# Swapping residues in a minibinder against UPF0235 protein KC474_07105

The target is UPF0235 protein KC474_07105, from unclassified Cyanobacteriota.

Target sequence: MIVVRSYKTGALLPVKVVPNSSQSCIDVPEAGDTALRVRVQAVPDKGQANTAVCRLLASVLAVPKQSVVVHRGQTSRQKQIWVSTLTPAQVLEALHAAIGGEGRLVLG

Starting binder sequence: MSEEEREILRRMAERIRRILRRVEEALRRGGLEEAWRLLREMLVYMEFFAQYMVLSGGSDERAIEAYAYFLREAERIREELRRRQQ

Computed backbone of the complex, before any changes:
């Protein structure tokens, strides 16, 4: 289960980064997943992947880019992403609407 | 629990019901791979729904009943799919 937890003014979202993808998108979760799989075109290391992940999530969650930062796992594919402007419930609602809609999440 | 939270739970439950109808439609036309895919998708939305229920106080009886219903339907469909693939 992907668990979204409270942290300071916002929420922590567990993410697994898949670098070197053909497009930037969020995978539809599988039952039992513990992290949201986020695909990015950037190479697997350094700030480029982190910047791409945060930008994509900010777009999906409809929040400013600066409100989405890597809290832990800066050099790991397994990251904790802090969304400073949304509660855990608000993050869950946004993901539920975005993932399950009439189609898959695709960021242009 | 606020009325806004109750409305969000209602909308989440309705999305799960729409997926359930699609699973049943796939079953009727013999699309077993599609039915499995939709069932797995339904389970994910149920996990998000359950987590939201807990975070919003877990006191809405209609949401609890809806979740229990979805659990029973998911199991029924899973058994049906296993039976058809033997």

Every structure and outcome here is a computed prediction, and nothing has been measured.

## The interface around target Val28 and His96

What does E41Q do in the binder's second helix? The mutant ranks far better than the starting design and becomes the incumbent, the design on which further swaps are made. Binder Glu41 only grazes target Gly100, whereas Gln41 rests against Val28 in a target loop. Elsewhere, binder Arg15 gains a salt bridge to target Glu93 and contact with Ala97, and binder Tyr45 gains a backbone hydrogen bond with target His96. Glutamine is about the size of glutamate but uncharged, so it may sit more comfortably beside a loop that carries the acidic Glu30.

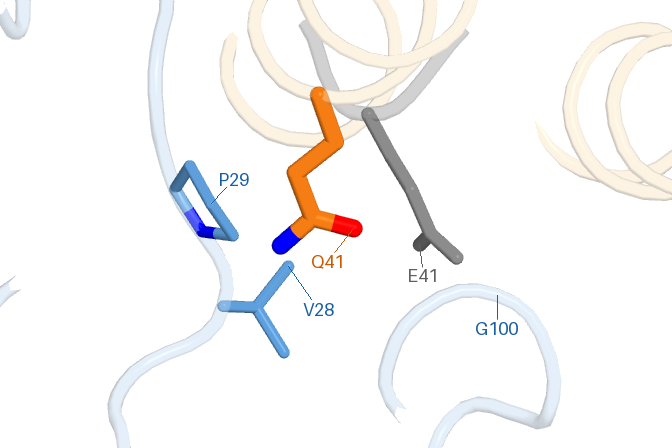
The E41Q swap, with the old side chain in gray, the new one in orange, and target Val28, Pro29 and Gly100 in blue. These views use one predicted model apiece and draw its polar contacts as dashes; some don't hold up in repeat predictions, and the text doesn't count them.

How does R15L+I16L fare in the first helix? It ranks far worse than the incumbent, and the binder can no longer be placed reliably on the target. Binder Arg15 had paired with target Glu93 and hydrogen-bonded to His96, while binder Ile16 only brushed His96. A leucine side chain can supply neither polar bond, which may matter, but this mutant cannot separate the two swaps.

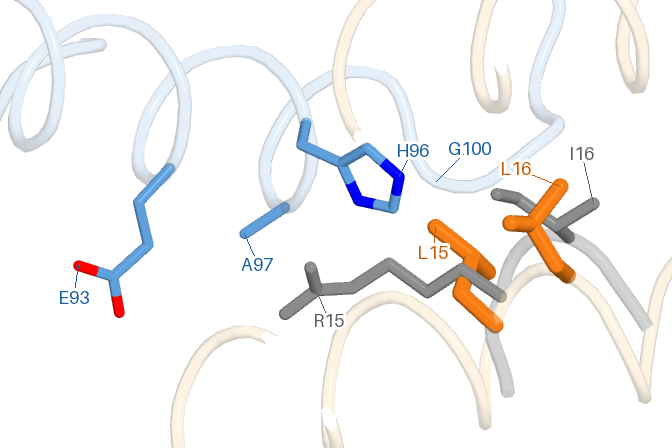
R15L+I16L, shown with target Glu93, His96, Ala97 and Gly100.

What comes of M12L+L55F, one swap in each helix? The result is a far poorer predicted binder, with no dependable bound arrangement. In the incumbent, binder Met12 lies against target His96, and binder Leu55 covers target Pro88 and Ala89. Both swaps keep a hydrophobic side chain, so the trouble may be shape: leucine branches where methionine is slender, and phenylalanine needs more room than leucine.

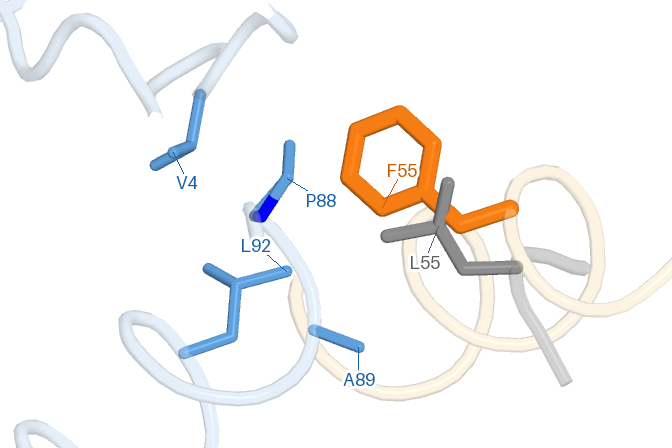
L55F beside target Val4, Pro88, Ala89 and Leu92.

Where does R11M+R18N+Y52H land? It ranks much worse, and its position on the target is uncertain. Of the binder residues replaced, Arg11 skims target Glu93, Arg18 has no lasting contact, and Tyr52 leans on target Ala89. Losing positive charge near an acidic residue could hurt, as could a smaller, more polar ring at position 52, but neither cause is isolated.

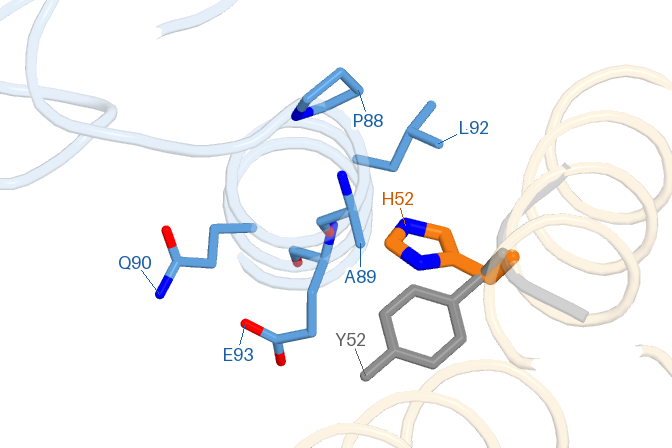
Y52H, with the mutant laid onto the earlier design's pose, near target Pro88, Ala89, Leu92 and Glu93.

What happens with R15Y alone? This mutant ranks far worse than the incumbent. Binder Tyr15 still touches target His96, but it lacks arginine's hydrogen bond to that residue, the salt bridge to Glu93 and the contact with Ala97. The second helix is affected too: binder Tyr45 loses its backbone hydrogen bond with target His96, and binder Phe48 leaves target Leu95. In this particular background, the ring apparently does not make up for what is lost.

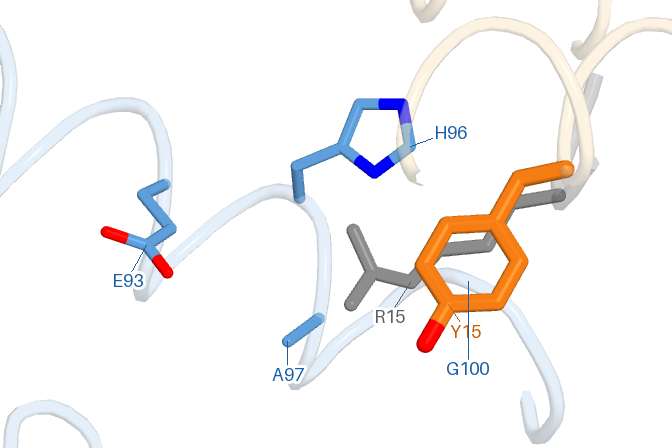
R15Y with target Glu93, His96, Ala97 and Gly100.

## The second helix and the target surface around Pro29

How does the second helix respond to E47P+F48W+F49N? Predicted binding is far poorer, and no trustworthy complex emerges. Binder Phe48 had nestled among target Ile2, Leu92, Leu95 and His96, with binder Glu47 against target Met1 and binder Phe49 at the fringe of His96. Proline tends to disrupt a helix, tryptophan may overfill this largely hydrophobic patch, and asparagine removes nonpolar bulk. Any of these could be responsible.

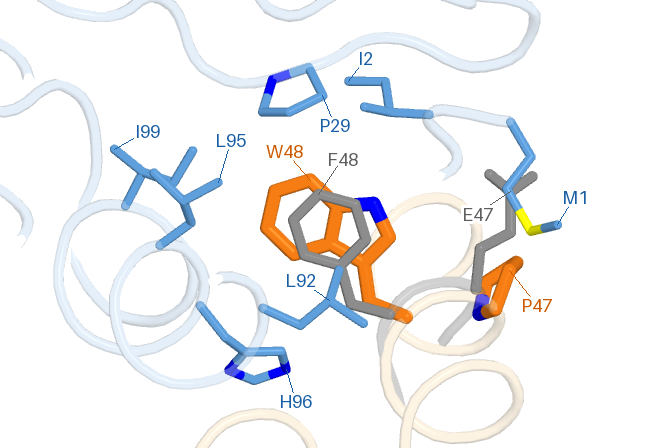
E47P+F48W among target Met1, Ile2, Pro29, Leu92, Leu95, His96 and Ile99.

What is the effect of V44A? The mutant ranks better and takes over as the incumbent, keeping E41Q. Binder Ala44 meets target Pro29 and Glu30 just as valine did, so the gains appear among its neighbours. Binder Arg40 now lies along target Glu30, and binder Tyr45 reaches target Val28 and Pro29. A smaller side chain probably lets the helix settle closer to the loop, and alanine also favors helical structure more than valine does.

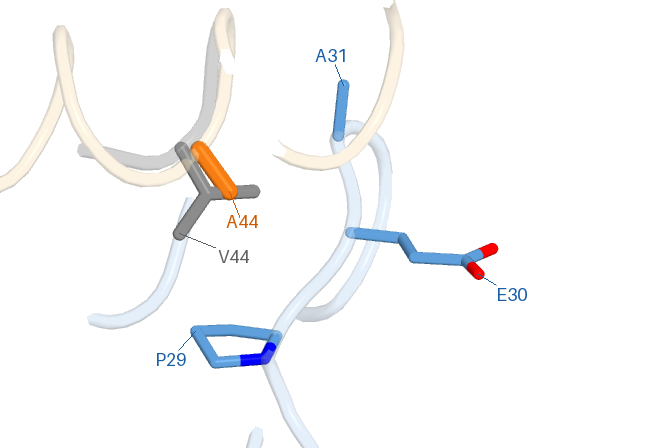
V44A facing target Pro29, Glu30 and Ala31.

What follows from M12A+R40N+A44D? It ranks far worse than the new incumbent, with no reliable placement on the target. Binder Arg40 had formed a salt bridge with target Glu30 and a backbone-to-backbone hydrogen bond with Ala31. Aspartate at binder position 44 would put a negative charge beside that same glutamate, while alanine at 12 shortens the side chain that met target His96. Charge repulsion is a plausible contributor, though the swaps cannot be judged separately.

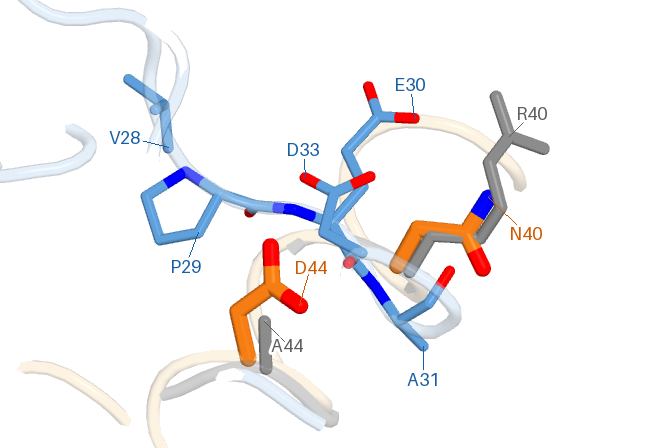
R40N+A44D, with the mutant overlaid on the earlier design's pose, beside target Val28, Pro29, Glu30, Ala31 and Asp33.

How does R22H+Q41L compare? It is a much poorer predicted binder. Binder Arg22 had hydrogen-bonded to the backbone of target Gly101 and touched Glu102, but His22 finds no steady partner. Binder Leu41 only skims target Val28 and Pro29, where glutamine sat against Val28. Contacts along the loop also rearrange: binder Glu47 and Phe48 gain some, but binder Arg40 loses its backbone bond to target Ala31, and binder Leu43 and Tyr45 lose packing. Greater hydrophobicity at 41 brings no closer fit here, although either swap could account for the outcome.

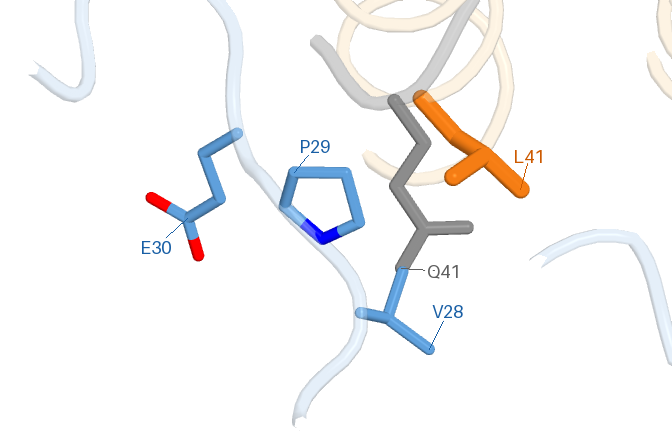
Q41L next to target Val28, Pro29 and Glu30.

## The first helix and target Glu93 to Gly100

What does R15Y do now that the binder carries Ala44? It ranks about the same as the incumbent and is not kept. Binder Tyr15 lies against target His96 and Gly100, giving up arginine's polar bonds. Binder Phe48 gains target Pro29 and binder Tyr52 gains target Leu92, while binder Arg22 and Tyr45 lose contacts. These gains may offset the losses. The same swap was very costly before V44A, so its effect depends on the rest of the design.

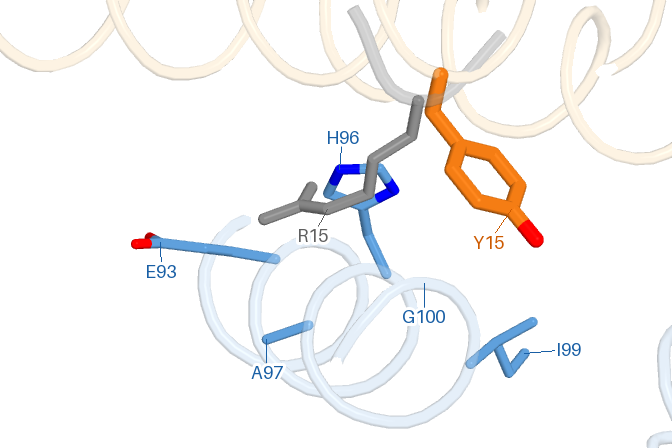
R15Y alongside target Glu93, His96, Ala97, Ile99 and Gly100.

And what of M12F by itself? The mutant ranks worse. Binder Phe12 contacts target His96 as methionine did, but nearby binder Arg15 loses its hydrogen bond to His96 and trades contact with target Ala97 for Gly100. At target Pro29, binder Phe48 replaces Tyr45. One reading is that the rigid ring interferes with an arginine one helical turn away.

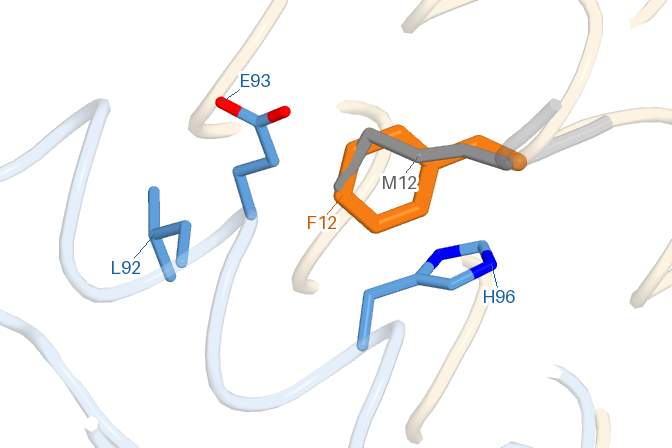
M12F near target Leu92, Glu93 and His96.

How does the charge reversal R15E turn out? It gives a far poorer predicted binder. Binder Glu15 touches target His96 and Gly100, but the salt bridge to Glu93 and the hydrogen bond to His96 are gone. Binder Phe48 also loses target Leu95 while gaining Pro29. Neutral tyrosine gives up the same polar bonds at little cost in this background, so the negative charge itself is a likely problem, perhaps through repulsion from target Glu93.

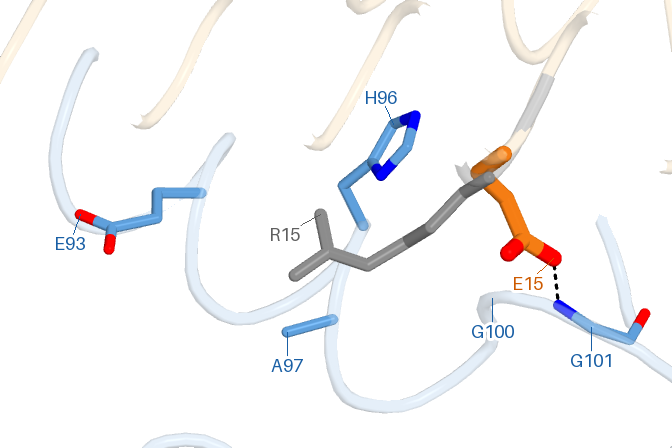
R15E with target Glu93, His96, Ala97, Gly100 and Gly101.

What does I16L do on its own? It ranks worse, leaving the incumbent in place. Either side chain at binder position 16 makes only glancing contact with target His96, so the contacts do not explain the result.

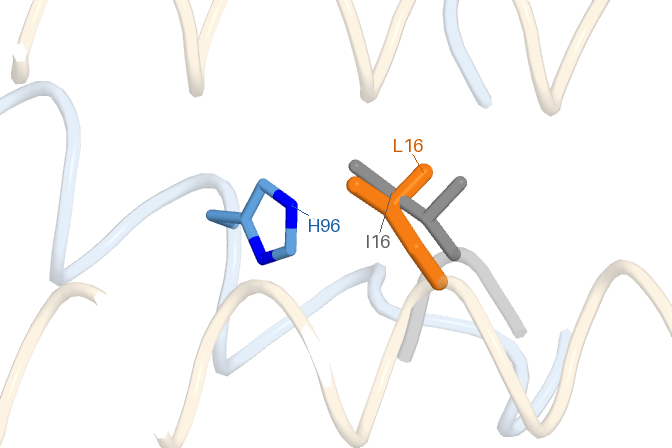
I16L and target His96.

## Both helices, from target Glu30 to His96

What results from E4R+R37K? The mutant is a better predicted binder, and both swaps join the incumbent. Binder Glu4 had no stable contact, whereas Arg4 forms a salt bridge with target Glu93. Binder Lys37, like the arginine before it, only grazes target Glu30 in this model. Elsewhere, binder Arg15 gains a hydrogen bond to the backbone of target His96 and binder Tyr52 reaches target Leu92, while some contacts fade, including binder Arg22's bond to target Gly101. The new charge pair is an appealing explanation, but neither swap is tested alone.

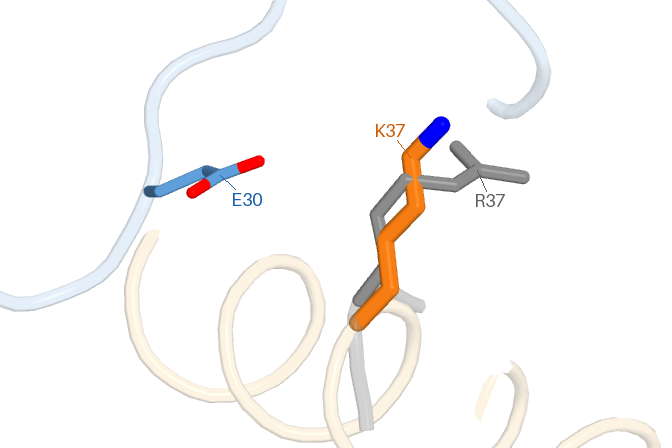
R37K beside target Glu30.

How does F48Y+Y52D perform? It ranks far worse, and the prediction cannot settle on a bound position. In the incumbent, binder Phe48 covers target Pro29, Leu92 and Leu95, and binder Tyr52 covers target Ala89 and Leu92. These are all nonpolar partners. Burying a hydroxyl or a carboxylate against them would strip away water with little in return, so either swap could be at fault.

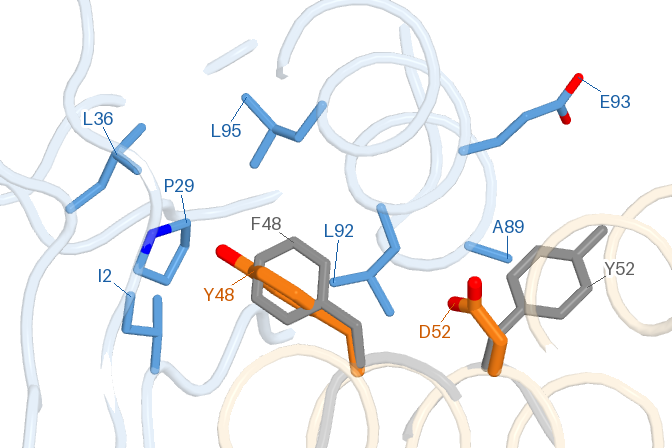
F48Y+Y52D, with the mutant placed on the earlier design's pose, among target Ile2, Pro29, Ala89, Leu92, Glu93 and Leu95.

What happens with R11S+M12F+R15Y? This mutant ranks better, and all three swaps are carried forward. Binder Arg11 hardly reached target His96, but Ser11 sits against it and forms a hydrogen bond. Binder Phe12 keeps the contact with His96 and adds a backbone hydrogen bond, while binder Tyr15 lies on target Ile99 and Gly100, leaving the histidine that Arg15 had bonded to. Binder Tyr45 now hydrogen-bonds to target His96 and touches Ile99, and binder Arg18 bonds to the backbone of target Gly100. In exchange, binder Tyr45 leaves target Val28 and binder Gln51 leaves target Leu92.

In the earlier single mutants, neither M12F nor R15Y helps. Together with R11S they seem to rebuild the network around target His96, perhaps because removing the long arginines makes room for other partners. The background has also changed, so no one swap can take the credit.

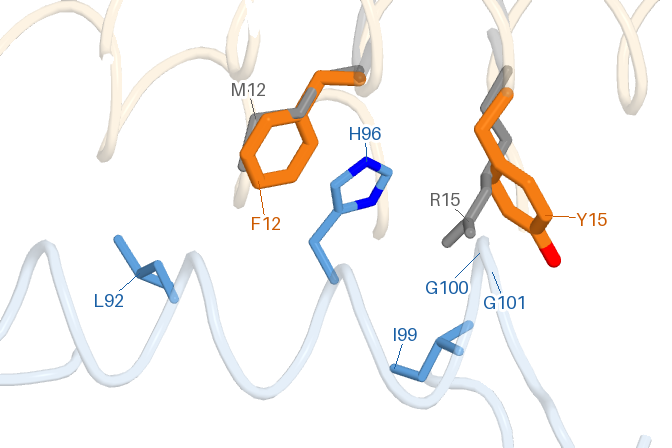
M12F+R15Y with target Leu92, His96, Ile99, Gly100 and Gly101.

## Binder position 40 and target Ala31

What difference does R40Y make? The ranking is essentially unchanged, and the incumbent stays. Binder Tyr40 keeps the backbone-to-backbone hydrogen bond with target Ala31 and rests against that residue, but gives up arginine's packing and salt bridge with Glu30. A salt bridge that binder Lys37 makes to target Glu30 in the incumbent also goes, as does binder Arg18's bond to target Gly100. Charge pairing with Glu30 therefore appears dispensable here.

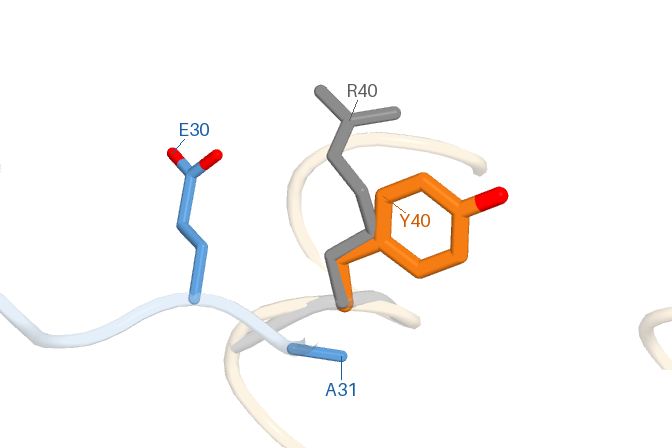
R40Y beside target Glu30 and Ala31.

Where does R40V stand? It ranks about level with the incumbent and is not adopted. Binder Val40 touches target Glu30 without a salt bridge and retains the backbone bond to Ala31. Binder Tyr52 gains packing and a hydrogen bond with target Glu93, while binder Arg18 loses its bond to target Gly100. Position 40 may tolerate such different side chains because its backbone supplies the contact they share.

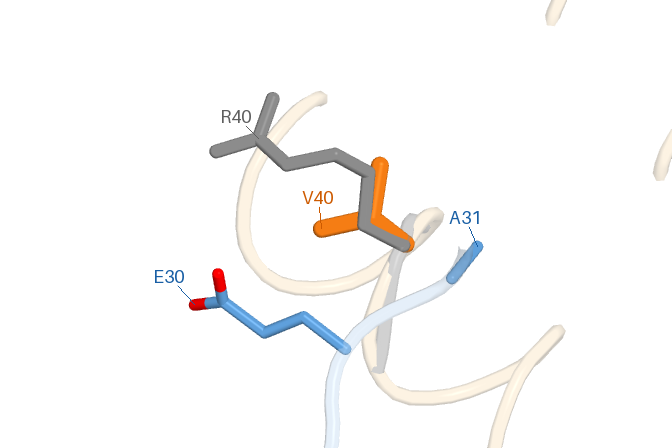
R40V beside target Glu30 and Ala31.

## The whole interface

The best design overall carries E4R+R11S+M12F+R15Y+R37K+E41Q+V44A. It ranks far better than the start, and its interface is predicted with confidence.

Final binder sequence: MSEREREILRSFAEYIRRILRRVEEALRRGGLEEAWKLLRQMLAYMEFFAQYMVLSGGSDERAIEAYAYFLREAERIREELRRRQQ

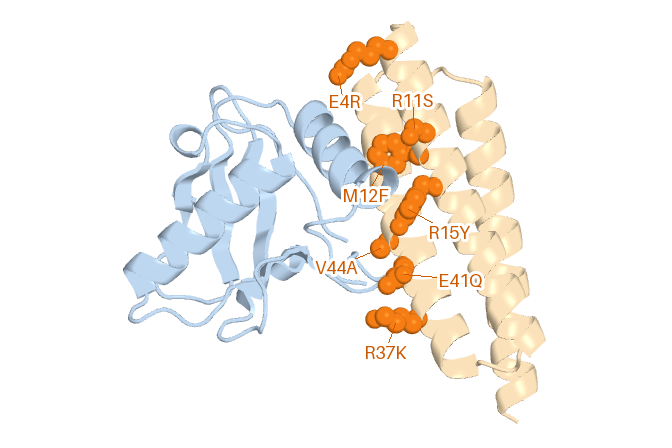
The final complex, with the target in pale blue, the binder in pale orange, and side chains that differ from the start as orange spheres.

The predictions favor a second helix that covers the target's nonpolar surface, with binder Phe48 against target Ile2, Pro29, Leu92 and Leu95, and binder Tyr52 and Leu55 around target Ala89. Nearby, binder Gln51, which is never varied, hydrogen-bonds to the backbone of target Ile2 and Val4. Facing the target loop from Val28 to Ala31, the preferred binder residues are a neutral glutamine at 41 and a small alanine at 44, while position 40 accepts arginine, tyrosine or valine.

On the first helix, the favored design pairs binder Arg4 with target Glu93 and sets binder Ser11, Phe12 and Tyr15 along target His96 to Gly100. That small polar residue and the two aromatic ones are best treated as a set.

The predictions argue against a negative charge at binder position 15 or 41, leucine at 16, and either first-helix ring introduced alone. With less certainty, since the evidence comes from combined swaps, they also discourage aspartate at 44 or 52, proline at 47, and larger or more polar replacements for binder Phe48.